A glutamate on an exposed helix, flanked by other acidic side chains and with an arginine next door, sits at the middle of this binding site. It belongs to our target, a methyltransferase type 11 domain-containing protein, and the binder is a nanobody.

Target sequence: MPDKLSVLRECHRVMRPGGRIAGYVIHTPAGLGAADEQRARELGPDHVTGAALPEDLTREAGFSHVVREDVTAQFRATVEAMLRAARRWAAELRAEQGDEQYADGCERGEAKLIGIREGLLLRSLVTAIKR

Starting nanobody: EVQLLESGGGLVQPGGSLRLSCAASGRTYSLRGIGWFRQAPGKGREFVATILIRLGRLYYGDSVKGRFTISRDNSKNTAYLQMNSLRAEDTAVYYCAAGTGGPSSYYLPEKYDYWGQGTQVTVSS

Computed backbone of the complex, before any changes:
Amino acid sequence: MPDKLSVLRECHRVMRPGGRIAGYVIHTPAGLGAADEQRARELGPDHVTGAALPEDLTREAGFSHVVREDVTAQFRATVEAMLRAARRWAAELRAEQGDEQYADGCERGEAKLIGIREGLLLRSLVTAIKR
Amino acid sequence: EVQLLESGGGLVQPGGSLRLSCAASGRTYSLRGIGWFRQAPGKGREFVATILIRLGRLYYGDSVKGRFTISRDNSKNTAYLQMNSLRAEDTAVYYCAAGTGGPSSYYLPEKYDYWGQGTQVTVSS
Repeated sequence: MPDKLSVLRECHRVMRPGGRIAGYVIHTPAGLGAADEQRARELGPDHVTGAALPEDLTREAGFSHVVREDVTAQFRATVEAMLRAARRWAAELRAEQGDEQYADGCERGEAKLIGIREGLLLRSLVTAIKR
Repeated sequence: EVQLLESGGGLVQPGGSLRLSCAASGRTYSLRGIGWFRQAPGKGREFVATILIRLGRLYYGDSVKGRFTISRDNSKNTAYLQMNSLRAEDTAVYYCAAGTGGPSSYYLPEKYDYWGQGTQVTVSS
């Protein structure tokens, strides 16, 4: 399984000089204790925890002009909207993907909202340039 | 790999109470549920209770609703089963189980990849 740094290094290697990257990442704040890291992994997407902040990994991979924007409020709003849509289209979604997959998706959305509220989950937009 | 360590079984009179504990260790972040099954002599495993970890949702078998309460200490990866108003028919080996089952499959033993060794609960006058 490639780690986040290895993926960024490969992106950097194959890009043309002057190229730009931009990406959204869900991550934890720095300095969580072990119990909070475990809770974040339970609430967030798989492998949400990591050793370094996304902007630091991006710099370490060789990118320049690295800029991070906190978009956690937009992330919360997107998850809330996705949950409203899932409720509105519940019958169709259950018919298409089954009750278990539908319930799991709603559970994952609700868990993300808990993680944001408790300060365990953040979302960042990171942009950078290859020189 | 996950290991489950159970405790709390024993002998109790009808109407009494017991509290079972199940401590999970190892790669527990992949677990979706932790719960209890029981097996009386000559019978299959019966679903007792499960807590789904993400949201803390609780599920109970029909025979124990209102008498048993499952809970979890989020900081210690430990689930508890408080068993009140115990009856002779609650006598069984109780197994802690942990797995990947969701809200539509929490009662299915095959959705539980990890099992404890079992603890005997005997309800007898």

Every complex here is a computed model, and every outcome is a prediction rather than a measurement. Numbering runs sequentially along each chain, without an antibody scheme. Each candidate edits the template, meaning the best nanobody so far.

## Candidate 1: R54W

Problem: In CDR2, R54 forms salt bridges with target D104 and E107 (that central glutamate), makes a backbone hydrogen bond to R39, and lies against R108 and A111. What does R54W do?

Solution: It is expected to reduce affinity sharply, and no reliable binding pose emerges. Tryptophan is bulky and uncharged, probably a poor match for these acids.

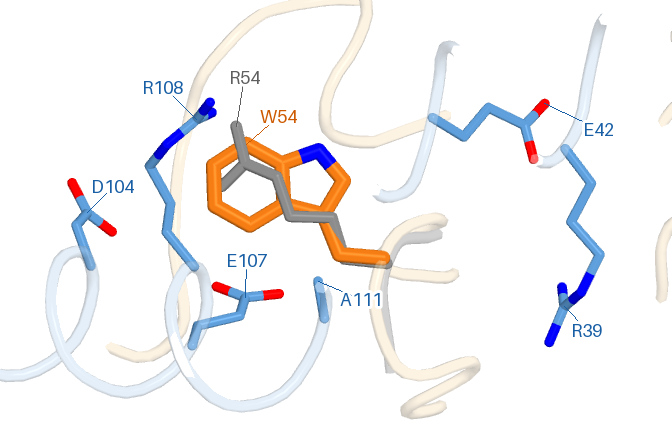
R54W, with the old side chain gray, the new one orange, and target residues including R39, D104 and E107 blue. These views use one predicted model apiece and draw its polar contacts as dashes; the text follows the consensus of the predictions, so the two can differ.

## Candidate 2: L52Y, L55Y, R57M

Problem: Also in CDR2, L52 grazes target E107, L55 rests on target E107, E110 and A111, and R57 pairs with E110. How do L52Y, L55Y and R57M fare together?

Solution: The calculation strongly disfavors them and cannot place the binder with confidence. Crowding by the rings or loss of the salt bridge could be responsible.

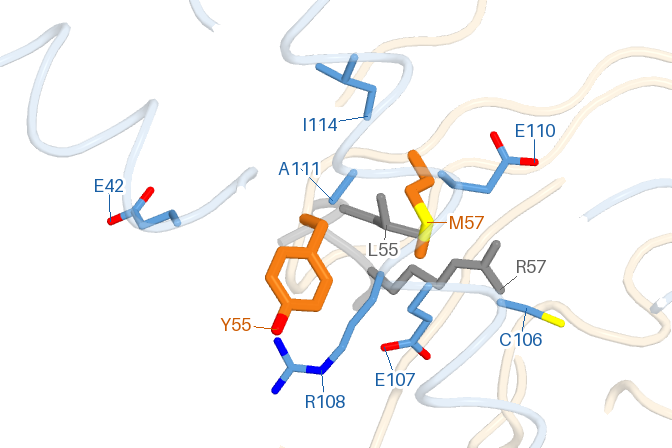
L55Y and R57M near target E107, E110 and A111.

## Candidate 3: Y29H, I53L, P103G

Problem: Y29 in CDR1 leans on target R41, and P103 in CDR3 on target A103. Binder I53 touches target E42 and makes a backbone hydrogen bond to R39. What follows from Y29H, I53L and P103G?

Solution: Predicted affinity falls, and the pose is uncertain. Each edit reshapes a packing side chain, so none can be singled out.

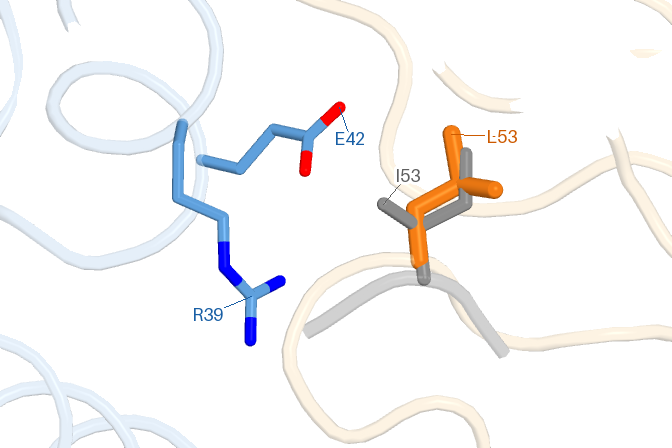
I53L beside target R39 and E42.

## Candidate 4: Y29F, L52P, R57N

Problem: Y29F, L52P and R57N alter the residues facing target R41, E107 and E110, respectively. How does the model respond?

Solution: This set is heavily disfavored, with no convincing complex. Proline may distort CDR2, and asparagine lacks arginine's charge and reach.

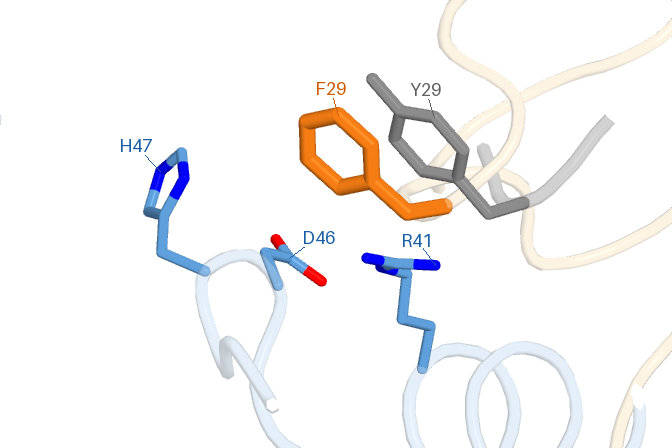
Y29F near target R41, D46 and H47.

## Candidate 5: L52S, S104L

Problem: Binder L52 only brushes target E107, while S104 in CDR3 sits against target E100. What about L52S with S104L?

Solution: The pair is expected to enhance affinity and joins the template. S52 still hardly reaches E107, but L104 spreads across target D99, E100 and A103, with a backbone hydrogen bond to E100. Elsewhere, binder R54 gains a hydrogen bond to the target's E42 backbone, the binder's G102 backbone bonds to E100, and P103 reaches target D104. Leucine's broader packing is a plausible cause, though neither edit is tested alone.

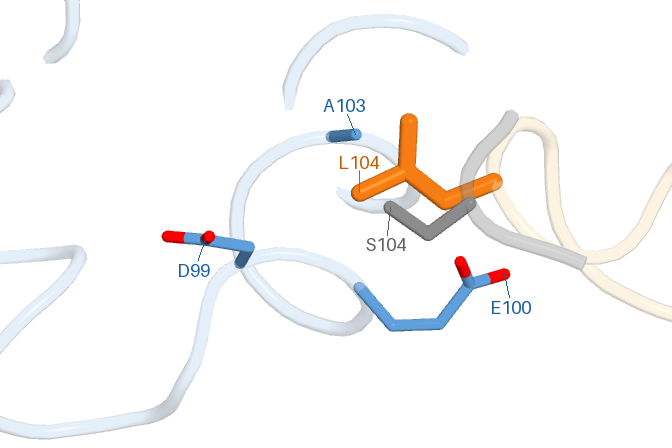
S104L beside target D99, E100 and A103.

## Candidate 6: R57Y, P103G

Problem: Binder R57 pairs with target E110, and P103 now contacts target A103 and D104. Where do R57Y and P103G lead?

Solution: Expected affinity drops steeply, and the model finds no dependable pose. A missing charge pair and a floppier CDR3 are both possible causes.

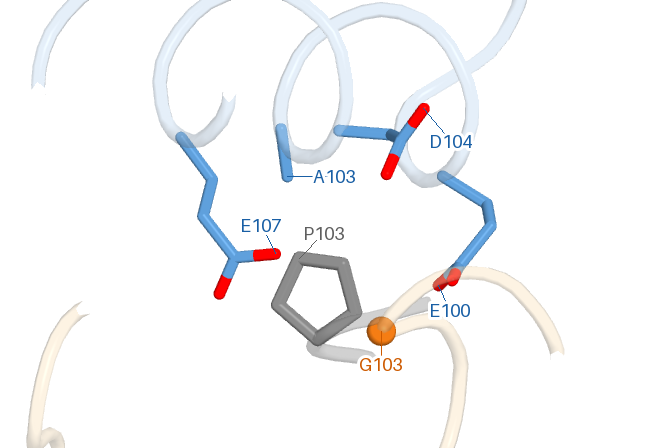
P103G, overlaid on the template's pose, near target A103 and D104.

## Candidate 7: L58T

Problem: L58 in CDR2 has no lasting contact with the target. Does L58T matter?

Solution: The calculation favors it, so it is carried forward. Threonine makes no steady contact either, leaving the gain unexplained by the interface.

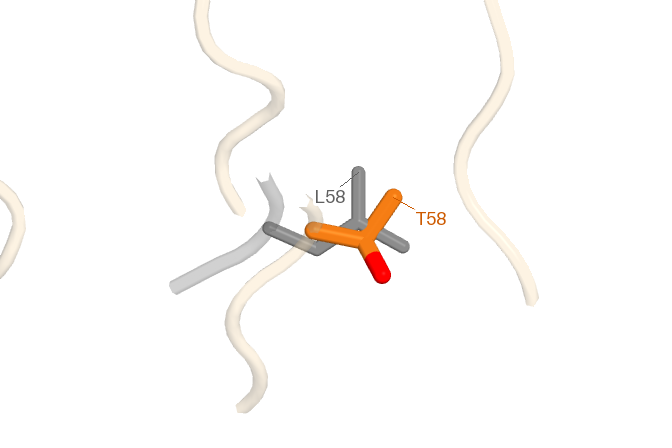
L58T, with no target residue close enough to show.

## Candidate 8: Y107G

Problem: The binder's Y107, in CDR3, also lacks a steady target contact. What happens with Y107G?

Solution: This edit is expected to reduce affinity. Binder N74 picks up target R39, but G102 and L104 lose their backbone bonds to target E100, and P103 leaves target D104. The tyrosine may support the loop's shape from outside the interface.

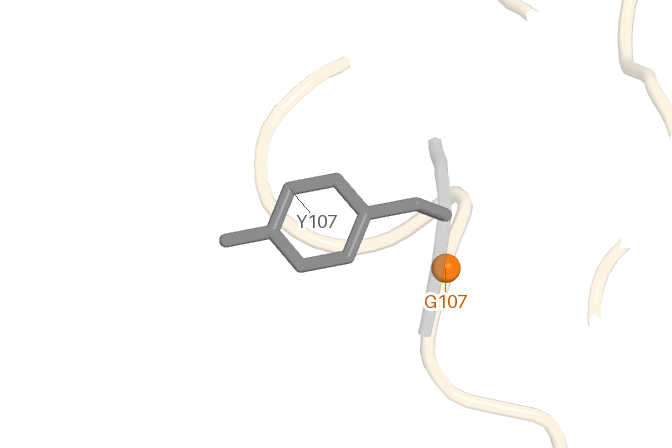
Y107G, with no target residue near enough to draw.

## Candidate 9: L55F

Problem: Binder L55 lies across target E107, E110 and A111. How does L55F compare?

Solution: It is strongly disfavored and yields no trustworthy pose. Both side chains are hydrophobic, so shape is the likely issue: a rigid ring may not fit this stretch of helix.

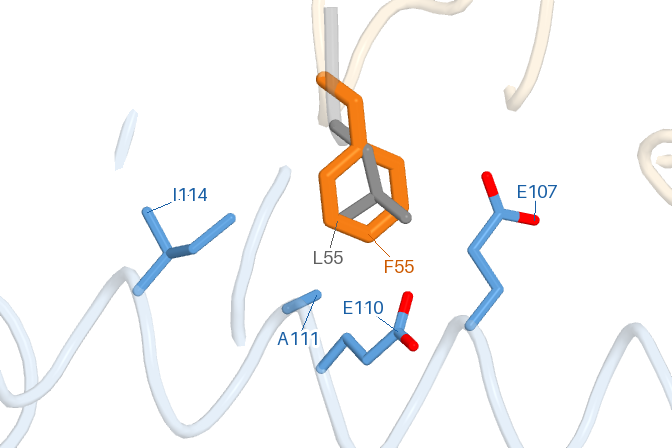
L55F near target E107, E110, A111 and I114.

## Candidate 10: R32L

Problem: R32 in CDR1 forms salt bridges with target D104 and E107, close to the target's like-charged R108. What is the net effect of R32L?

Solution: A large loss of affinity is predicted, with the binder's placement unresolved. Removing a positive charge beside these acids, with nothing to replace it, probably outweighs any relief from repulsion.

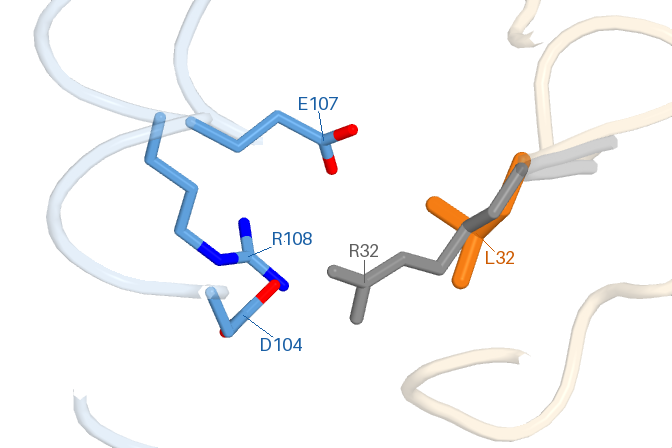
R32L, overlaid on the template's pose, with target D104, E107 and R108.

## Candidate 11: S30E, R32N, L108R

Problem: Binder S30 and L108 make no steady target contact, while R32 engages target D104 and E107. What comes of S30E, R32N and L108R?

Solution: The trio is disfavored by a wide margin, and no clear pose appears. The lost salt bridges may again matter, though the other charge changes could contribute.

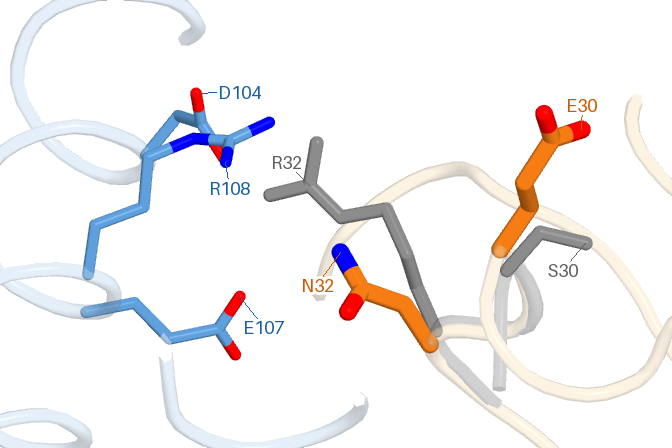
R32N and S30E, overlaid on the template's pose, with target D104, E107 and R108.

## Candidate 12: Y29I, S52Q, R54H

Problem: Binder Y29 meets target R41, and S52 skims target E107. Binder R54 links target R39 and E42 with the helix bearing D104 and E107. How do Y29I, S52Q and R54H perform?

Solution: They are expected to reduce affinity greatly, and the complex is poorly defined. Histidine, shorter and mostly neutral, probably cannot span the site as arginine does, but its effect is not isolated.

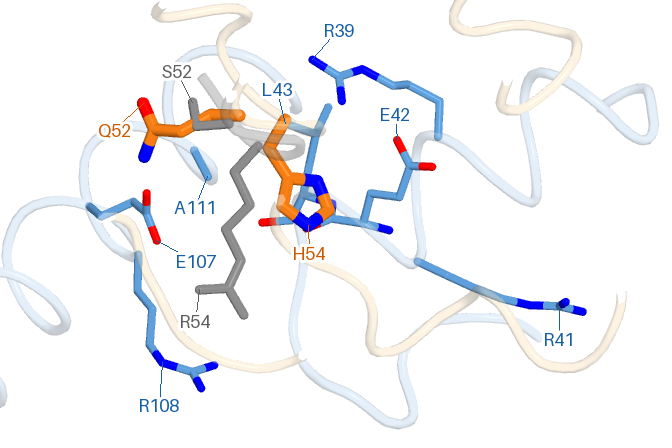
R54H and S52Q, overlaid on the template's pose, near target R39, E42 and E107.

## Candidate 13: Y29E, G102R, L104K

Problem: Y29 touches target R41, the binder's G102 and L104 backbones bond to target E100, and L104 covers target D99, E100 and A103. What if Y29E, G102R and L104K add charges here?

Solution: The calculation strongly disfavors this, giving no reliable pose. The charges look complementary on paper, but may not repay lost packing or the crowding from replacing a glycine.

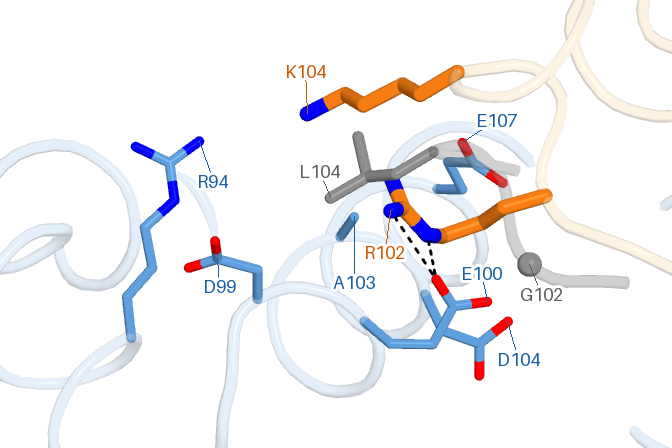
G102R and L104K near target D99, E100 and D104.

## Candidate 14: R54F

Problem: Besides its hydrogen bonds and salt bridges, binder R54 presses against target E107, R108 and A111. What does R54F bring?

Solution: Predicted affinity falls far below the template's, without a settled pose. A ring offers packing surface but apparently cannot replace arginine's polar interactions.

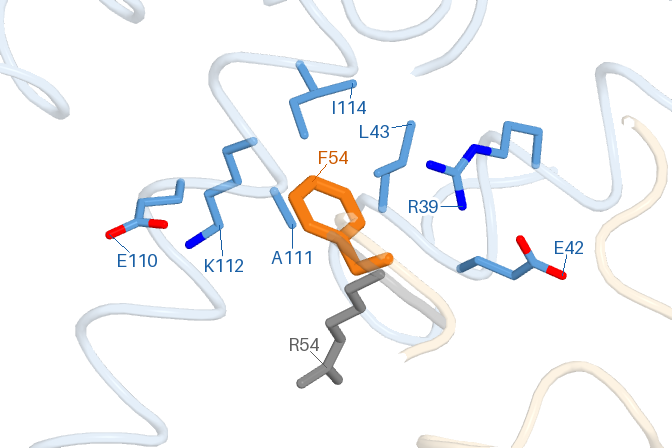
R54F, overlaid on the template's pose, near target R39, E42 and A111.

## Candidate 15: R32N, S52R, D113N

Problem: Binder R32 pairs with target D104 and E107 near R108, S52 grazes E107, and D113 in CDR3 has no steady target contact. How do R32N, S52R and D113N play out?

Solution: They are expected to enhance affinity, and all enter the template. N32 only brushes target R108, while R52 forms a salt bridge with E107. Binder R54 loses its bridge to D104, and a backbone bond to target E100 passes from G102 to S105. R52 plausibly takes over the role of R32, which would explain why that arginine can go this time, although the edits are only favored as a group.

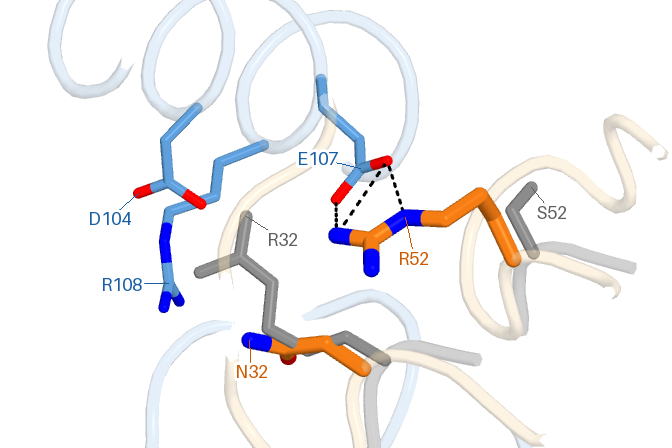
R32N and S52R with target D104, E107 and R108.

## Candidate 16: R54G

Problem: Binder R54 now shares target E107 with R52, and still contacts target R39, E42, R108 and A111. What does R54G do in this setting?

Solution: It is heavily disfavored. Glycine makes only glancing contact with target R39, E42 and L43, and binder I53 loses its backbone bond to R39. Framework R72 no longer sits near that like-charged R39, but this seems small compensation for losing a side chain that braces CDR2.

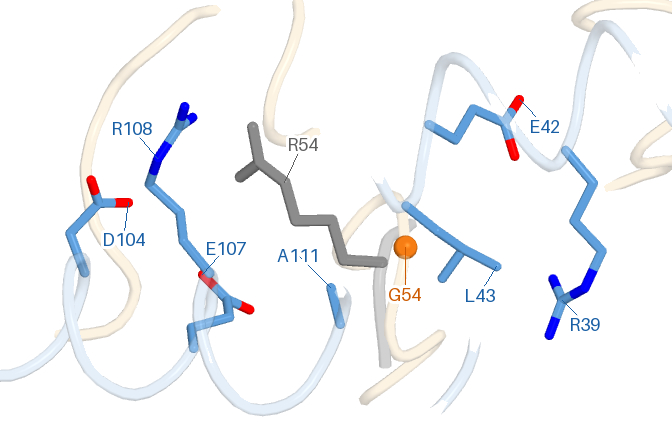
R54G among target R39, E42, L43 and E107.

## Candidate 17: Y29S, N32Q, I53Q

Problem: Binder Y29 and I53 rest against target R41 and E42, respectively, and N32 skims target R108. What results from Y29S, N32Q and I53Q?

Solution: The combination is expected to reduce affinity, so the template stands. S29 scarcely reaches R41, Q32 grazes target E107, and Q53 keeps the backbone bond to target R39 but loses E42. Binder R54 regains its bridge to D104, yet the lost packing probably counts for more.

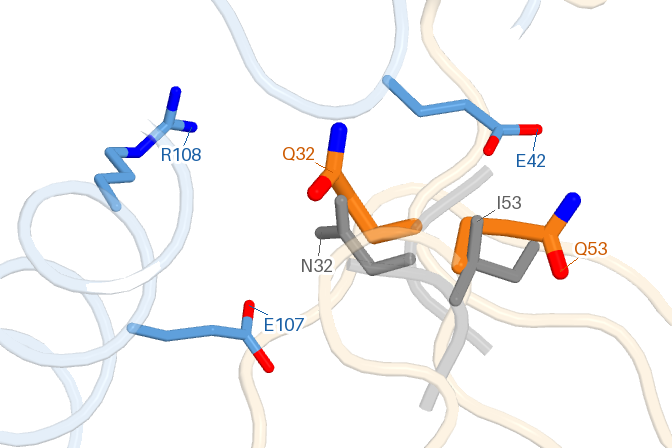
I53Q and N32Q near target E42, E107 and R108.

## What this target wants

The best design is candidate 15, which differs from the start by R32N, L52R, L58T, S104L and D113N. The calculation strongly favors it over the starting nanobody, with moderate confidence in the modeled interface.

Final nanobody: EVQLLESGGGLVQPGGSLRLSCAASGRTYSLNGIGWFRQAPGKGREFVATIRIRLGRTYYGDSVKGRFTISRDNSKNTAYLQMNSLRAEDTAVYYCAAGTGGPLSYYLPEKYNYWGQGTQVTVSS

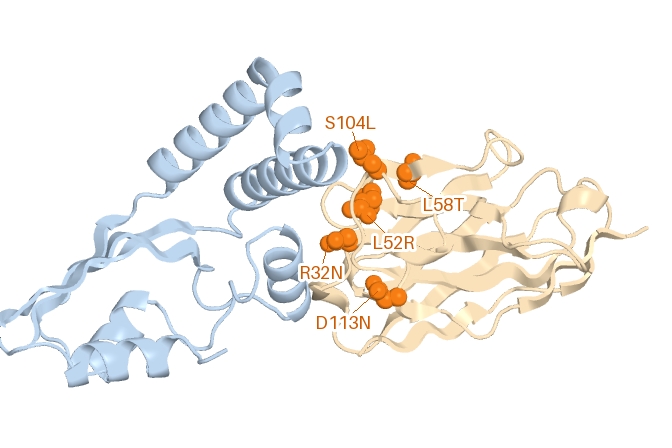
The final complex, with the target pale blue, the binder pale orange, and side chains that differ from the start as orange spheres.

The predictions favor arginines facing the target's acidic helix. Binder R54 has the strongest support, since tryptophan, phenylalanine and glycine are each strongly disfavored there. Target E107 appears to want another arginine too, from binder position 32 or 52. Binder R57 pairs with target E110, though it is only ever edited alongside other positions.

Around these charges, the models favor well-fitted packing: leucine at binder positions 55 and 104, isoleucine at 53, proline at 103 and tyrosine at 29, with most of that evidence coming from combined edits. Binder S105 hydrogen-bonds to target E100, and framework R72 and N77 engage target E42 and Q38, all untested by edits.

The calculations argue against aromatic rings at binder positions 54 and 55, removing a positive charge near target E107 without replacing it, and adding charges simply because an opposite one is nearby. They also disfavor glycine in place of binder Y107, which may shape CDR3 without holding the target itself.